# Side-chain changes in a minibinder for Rpo8

The target was DNA-directed RNA polymerase subunit Rpo8 from Desulfurococcaceae.

Target sequence: MSIQLECVINGVEDLRMPKVYRVHASCGEVQLDVELHNEVIPKAMLTGKNMRVEVSREKEKCMQHYFCGQGYVVSVGKAGENQRVVISLHGFLVVLKTPSQLGLNPMDQVFIGADFE

Starting binder sequence: SNKIRFLLIAIKDPDGKLRKAVEEFVDEVDKNLEKYGAKDVDLIKLEDELVISVMTTKPLEEMEELMREYLKDSLVKRGISEEEIKEKVSYFQ

Folding the sequences together gives this model.
């Protein structure tokens, strides 16, 4: 399984945890929220407002991106007509809302690759 | 160890009936971090689910055992049955 998303960043908000922020992005019909640490990905990298994200089960695909995070699925639920998937990258959350069924289950290992333009 | 670790607690809440109780628990933990063995706590609110993120330096197995008891006691005090808690609450290390 590999899902490739071409995203536009709609907003960035600071979280109460120091140096952590949340990116809100739209990727066609997919809505994506990603928590990131400023020392790993500085906010200045987001000024172009374009982000490419790949969700895959393959570490080697992930390693081809600027950022690669290993994680696991926390939950799969619904958001209206959409499937909502919550993924943890060592405590940093990625939330996907998509009309597609991704076939993901809690505790599945996944890799999040990301590039910024 | 002084390594920072995160315990995640996912709570199914499709009808929103647990939101206030969970908010009050998270507020209590946030105001009393040392009592709960935490360095920080956060609550993520989703359409049909709540996620508590507990930042700690404790081994996650120990932190989970503590939080299972604290959260259970808090929710039971607010009238939620142990059966419902067992059904709706999941822990992720």
């Amino acid at each position: 399984m590999s899902i490739q998303l071409e995203c536009v960043i709609n907003g960035v908000e600071d979280l109460r945890m120091p140096k952590v922020y949340r990116v809100h992005a739209s990727c066609g019909e997919v809505q994506l929220d990603v928590e990131l640490h400023n020392e790993v990905i500085p906010k200045a990298m987001l000024t172009g407002k374009n982000m490419r994200v790949e969700v895959s089960r393959e570490k080697e695909k992930c390693m081809q991106h600027y950022f690669c995070g290993q994680g696991y699925v926390v939950s799969v639920g619904k958001a209206g007509e959409n499937q909502r998937v919550v993924i943890s990258l060592h405590g940093f959350l990625v939330v996907l809302k998509t009309p597609s069924q991704l076939g993901l289950n809690p505790m599945d290992q996944v890799f999040i690759g990301a590039d910024f333009e | 160890s002084n390594k920072i670790r995160f315990l995640l607690i996912a709570i199914k809440d499709p009808d929103g009936k647990l939101r206030k109780a969970v908010e009050e628990f998270v507020d209590e933990v946030d105001k009393n971090l040392e009592k709960y063995g935490a360095k920080d706590v956060d609550l993520i609110k989703l359409e049909d689910e709540l996620v508590i993120s507990v930042m700690t330096t404790k081994p996650l197995e120990e932190m989970e055992e503590l939080m299972r008891e604290y959260l259970k006691d808090s929710l039971v005090k607010r009238g939620i049955s142990e059966e419902e808690i067992k059904e709706k609450v999941s822990y992720f290390q």

All structures and effects on binding described here were computed, not measured.

## Round 1: E to V at position 49

Binder E49, on strand 3, made a hydrogen bond to target S75 and a salt bridge with target R84. With valine there, the design ranked lower than the starting parent. The model could not place it reliably, but valine can form neither interaction, which probably explained the drop.

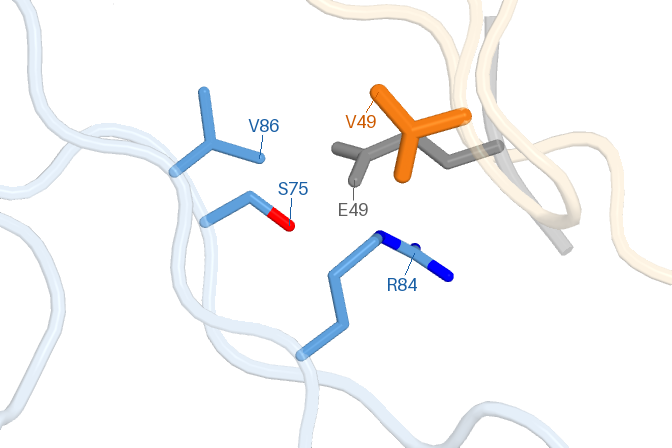
E to V at position 49, with the old side chain in gray, the new one in orange and target S75, R84 and V86 in blue. Here and below, any dashes link polar atoms that lie close in one sampled model; the discussion ignores those that don't recur across predictions.

## Round 2: F to I at position 6

On strand 1, binder F6 rested against target M17 and G91. Isoleucine was predicted to bind better, and this variant became the parent. I6 kept both contacts and added target F92, while binder L8 reached target G91. The smaller side chain may have let the strand settle closer.

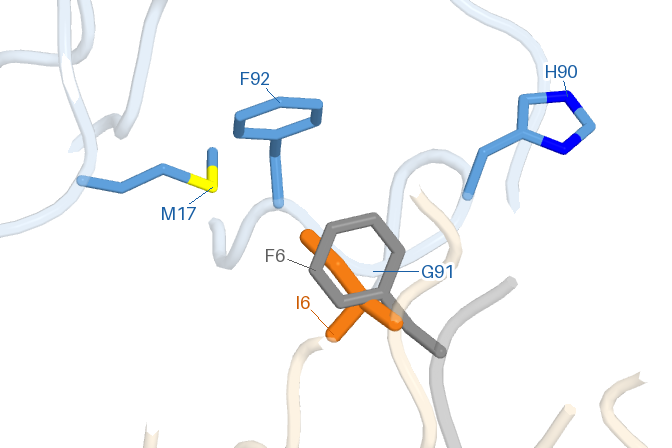
F to I at position 6, beside target M17, H90, G91 and F92.

## Round 3: D to K at position 40, F to Y at position 92

Binder D40, on strand 2, formed a salt bridge with target R16, and binder F92, on strand 4, lay against target Y72, V74 and M107. Together the changes made binding far less likely, by the model. No dependable pose emerged. Lysine may have repelled R16, or the tyrosine hydroxyl may have suited the hydrophobic patch poorly.

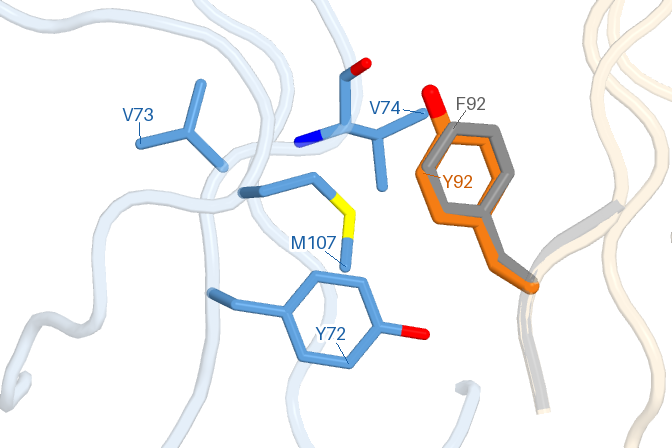
F to Y at position 92, laid onto the parent's pose, with target Y72, V73, V74 and M107.

## Round 4: I to T at position 44

Binder I44, on strand 2, touched target L93. Threonine was predicted to stabilize the complex greatly and was carried forward. T44 still met L93 and added a hydrogen bond to target R22, suggesting that this partly polar site suited a hydroxyl paired with a methyl group. Elsewhere, binder D40 gained contact with target M17, and binder E47 lost a salt bridge to target R84.

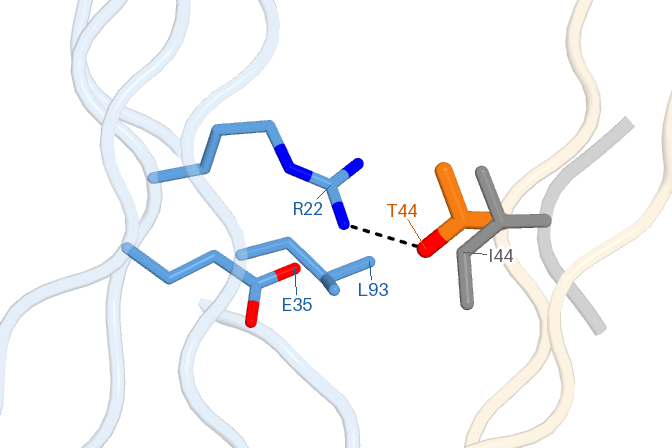
I to T at position 44, near target R22, E35 and L93.

## Round 5: Q to F at position 93

The binder's terminal Q93 hydrogen-bonded to target Y72 through its backbone. The phenylalanine variant underperformed the parent in silico. That backbone bond persisted, so the contacts did not explain the decline.

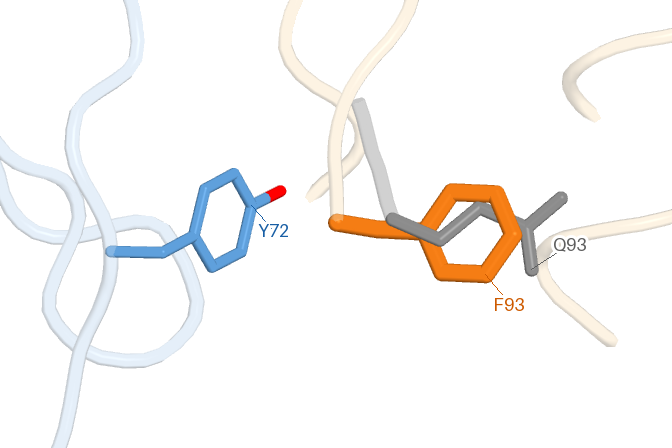
Q to F at position 93, next to target Y72.

## Round 6: L to Q at position 46

Binder L46, on strand 2, leaned on target R84. Glutamine was predicted to bind far worse. Q46 still touched R84, but binder T44 lost its bond to target R22, and binder E47 traded its salt bridge with target K97 for a hydrogen bond to the backbone of target G80. Leucine may have helped keep these neighbors aligned with their partners.

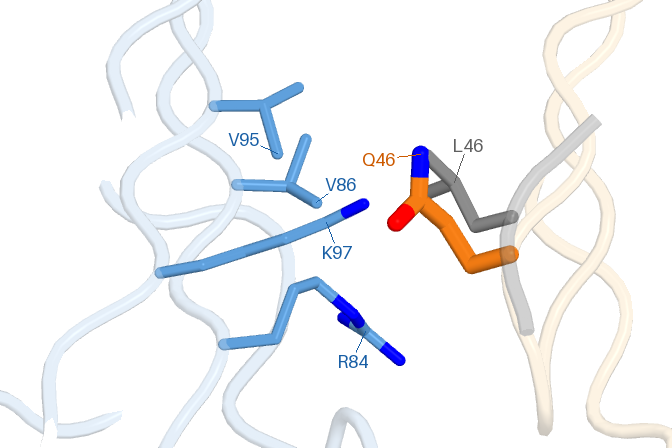
L to Q at position 46, with target R84, V86, V95 and K97.

## Round 7: S to M at position 53

Binder S53, on strand 3, only grazed target M17 and L93. The design with methionine ranked far lower. M53 packed against target M17, which alone did not account for the result; perhaps the space was too tight for a long side chain.

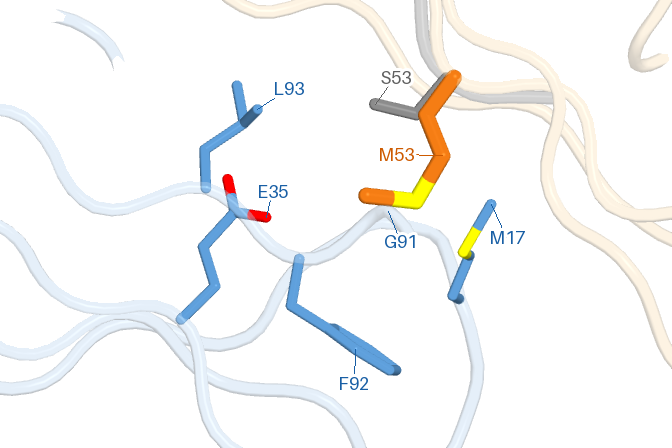
S to M at position 53, among target M17, E35, G91, F92 and L93.

## Round 8: D to G at position 30, T to S at position 44

Binder D30, on helix 1, paired with the charge of target R16, while binder T44 engaged target R22 and L93. The two changes were predicted to destabilize the complex. G30 hardly reached R16, and S44 kept the R22 bond but lost L93. Binder D40 and V41 picked up contacts with R16, apparently without compensating. The missing D30 bridge, the missing methyl group or glycine's tendency to loosen helices could each have contributed.

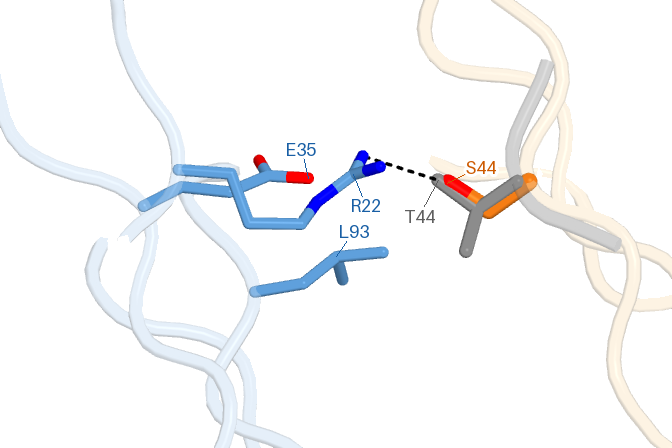
T to S at position 44, with target R22, E35 and L93.

## Round 9: L to K at position 8, F to M at position 92

Binder L8, on strand 1, covered target G91 and L93, and binder F92 sat on target Y72, V74 and M107. By the model, the variant was much less likely to bind. Its placement was uncertain. Burying a lysine charge and giving up an aromatic ring were both plausible costs, which this round could not separate.

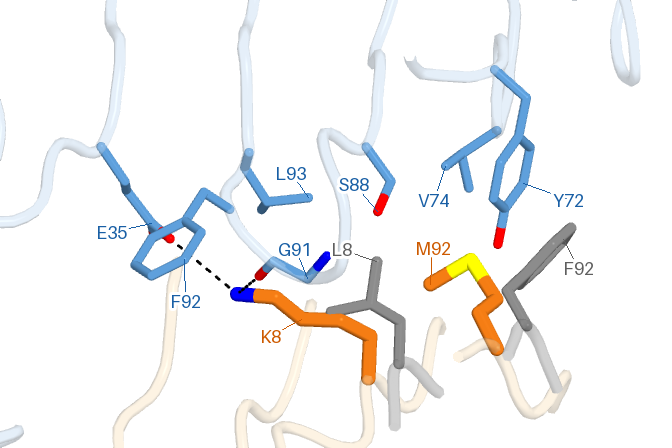
L to K at position 8 and F to M at position 92, with target residues including Y72, V74, G91 and L93.

## Round 10: E to K at position 49

This change reversed the charge of binder E49, the partner of target S75 and R84. It ranked far below the parent, and no reliable complex was modelled. Like valine, lysine removed the carboxylate, and repulsion from R84 may have added to the penalty.

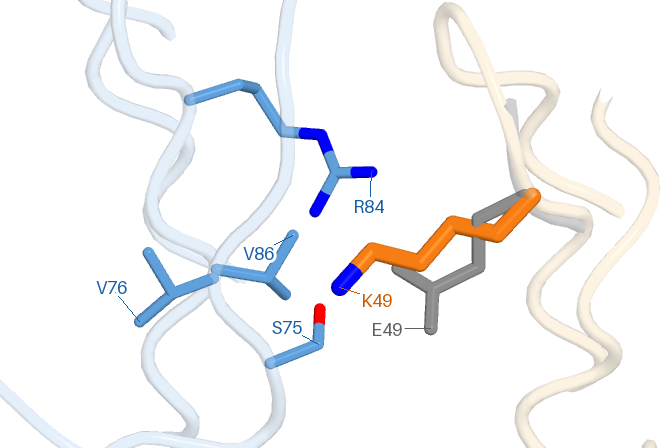
E to K at position 49, laid onto the parent's pose, near target S75, V76, R84 and V86.

## Round 11: D to G at position 42, L to Y at position 46

Binder D42, on strand 2, touched target R16 and lay near the like charge of target E35; binder L46 contacted target R84. In silico, the pair underperformed by a wide margin. G42 made no lasting contact, while Y46 spread across target R84, V86 and V95. Binder D40, T44 and E47 lost their respective interactions with target M17, R22 and A79. The bulky ring or the flexible glycine may have shifted the strand.

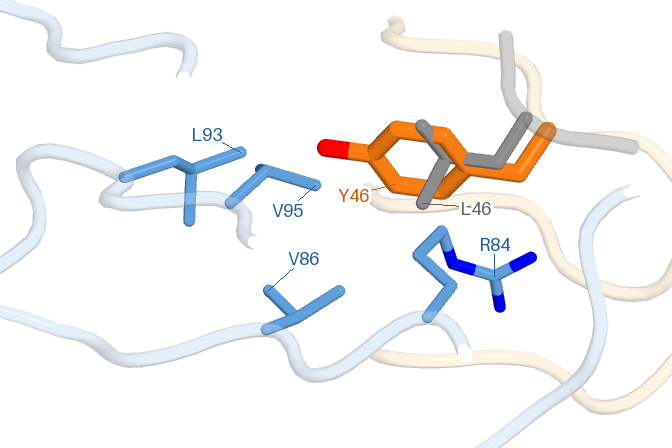
L to Y at position 46, beside target R84, V86, L93 and V95.

## Round 12: S to T at position 53

Threonine added a methyl group to binder S53, which had brushed target M17 and L93. The variant ranked about level with the parent and was not kept. T53 rested on M17, as methionine had, suggesting that the site tolerated a little extra bulk without rewarding it.

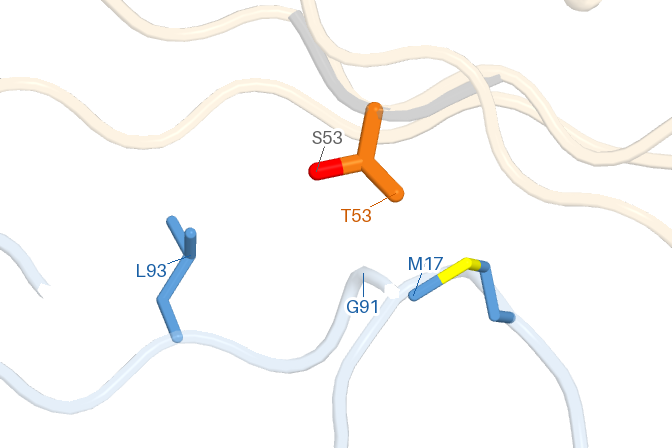
S to T at position 53, with target M17, G91 and L93.

## Round 13: D to S at position 42

Binder D42 lay against target R16, close to the acidic target E35. Serine was predicted to bind worse. S42 had no stable partner, binder T44 lost its bond to target R22, and binder D40 switched from target M17 to R16. The aspartate's value near the target's arginines probably outweighed any repulsion from E35.

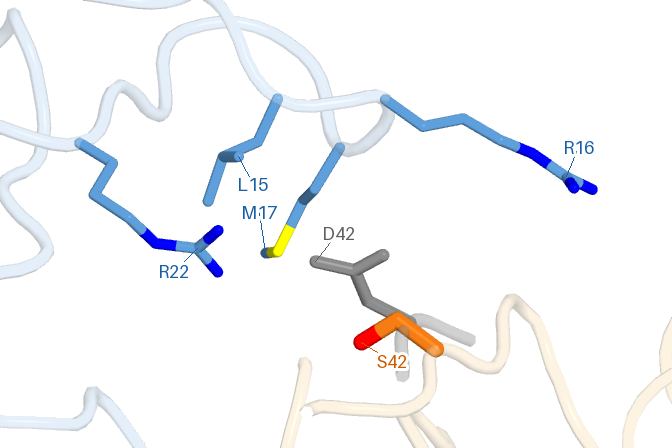
D to S at position 42, near target L15, R16, M17 and R22.

## Round 14: L to W at position 46, E to I at position 49

Binder L46 and E49 both engaged target R84, and E49 also bonded to target S75. Replacing both was predicted to destabilize the complex severely. W46 covered target R84, V86 and V95, but I49 only skimmed target V74, S75 and R84. The bond from binder T44 to target R22 again disappeared. Wider packing seemingly could not replace the polar contacts, though neither change was isolated.

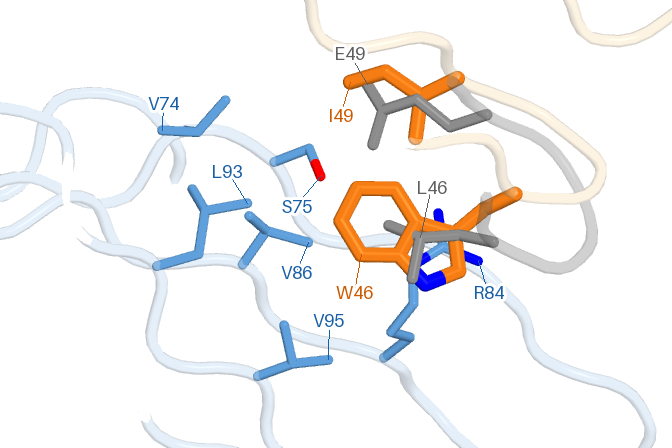
L to W at position 46 and E to I at position 49, with target V74, S75, R84, V86, L93 and V95.

## Round 15: D to G at position 40, Q to I at position 93

In the parent, binder D40 touched target M17, and the backbone of binder Q93 bonded to target Y72. The double change far outperformed that design in silico and became the new parent. G40 made only glancing contact with target M17 and P18, and I93 kept the backbone bond. Binder D42 gained contact with target L15, a hydrogen bond to the backbone of target R16 and a salt bridge with target R22. Glycine may have let D42 approach more closely, but the credit could not be divided between the changes.

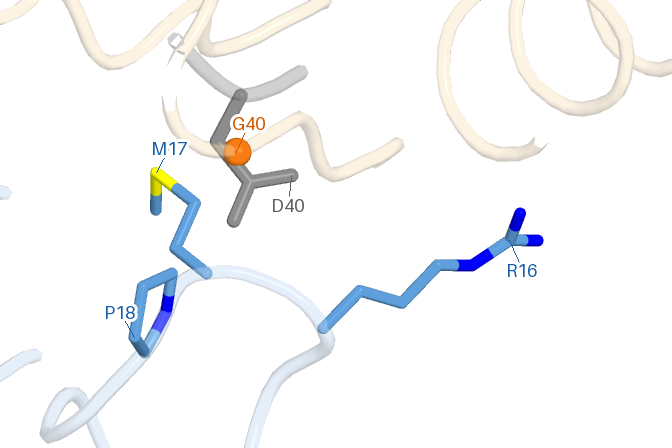
D to G at position 40, beside target R16, M17 and P18.

## Round 16: D to L at position 48

Binder D48, in the loop between strands 2 and 3, formed a salt bridge with target R84. With leucine, the design ranked far lower, so the parent stayed. The model settled on no trustworthy pose; losing a negative charge beside R84 was a likely cause.

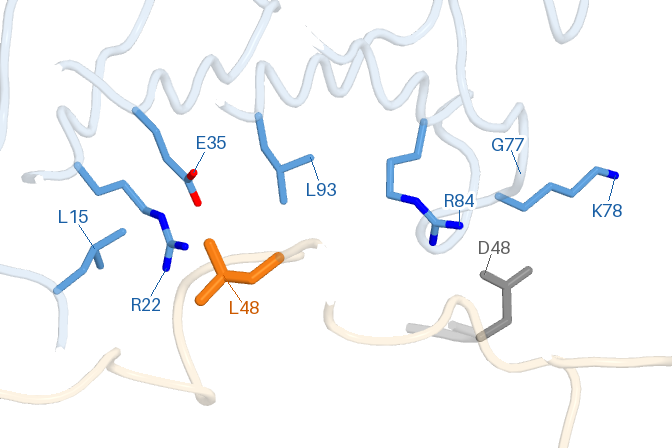
D to L at position 48, laid onto the parent's pose, with target residues including G77, K78 and R84.

## The highest-ranked design

The round 15 variant was the best overall and was predicted to bind far better than the start. It carried F to I at position 6, D to G at position 40, I to T at position 44 and Q to I at position 93.

Final binder sequence: SNKIRILLIAIKDPDGKLRKAVEEFVDEVDKNLEKYGAKGVDLTKLEDELVISVMTTKPLEEMEELMREYLKDSLVKRGISEEEIKEKVSYFI

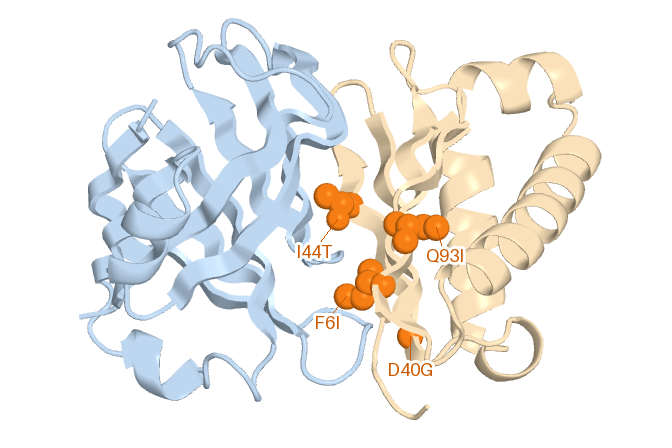
The whole final complex, with the target in pale blue, the binder in pale orange and side chains that differ from the start as orange spheres.

## What this target wanted from a binder

The predictions favored acidic side chains facing the target's basic residues. Binder E47, D48 and E49 all paired with target R84 in the final model, and every replacement of D48 or E49 ranked lower. Binder D42 paired with target R22, and binder D27 and D30 with target R16. At position 44, threonine did best, probably because it served both target R22 and L93.

For packing, the model favored moderate aliphatic side chains: binder I6 and L8 over target G91 to L93, and binder L46 against target R84. Binder F92 supplied an aromatic ring for target Y72, V74 and M107, although it and L8 were only changed in pairs. Small serine or threonine suited position 53, and G40 and I93 were favored as a combination.

The predictions argued against hydrophobic or positive replacements in the acidic cluster, a long side chain at position 53, glutamine at 46 and phenylalanine at 93. Designs with large aromatics at 46 touched more of the target there yet ranked far lower, each alongside a second change and with polar contacts lost.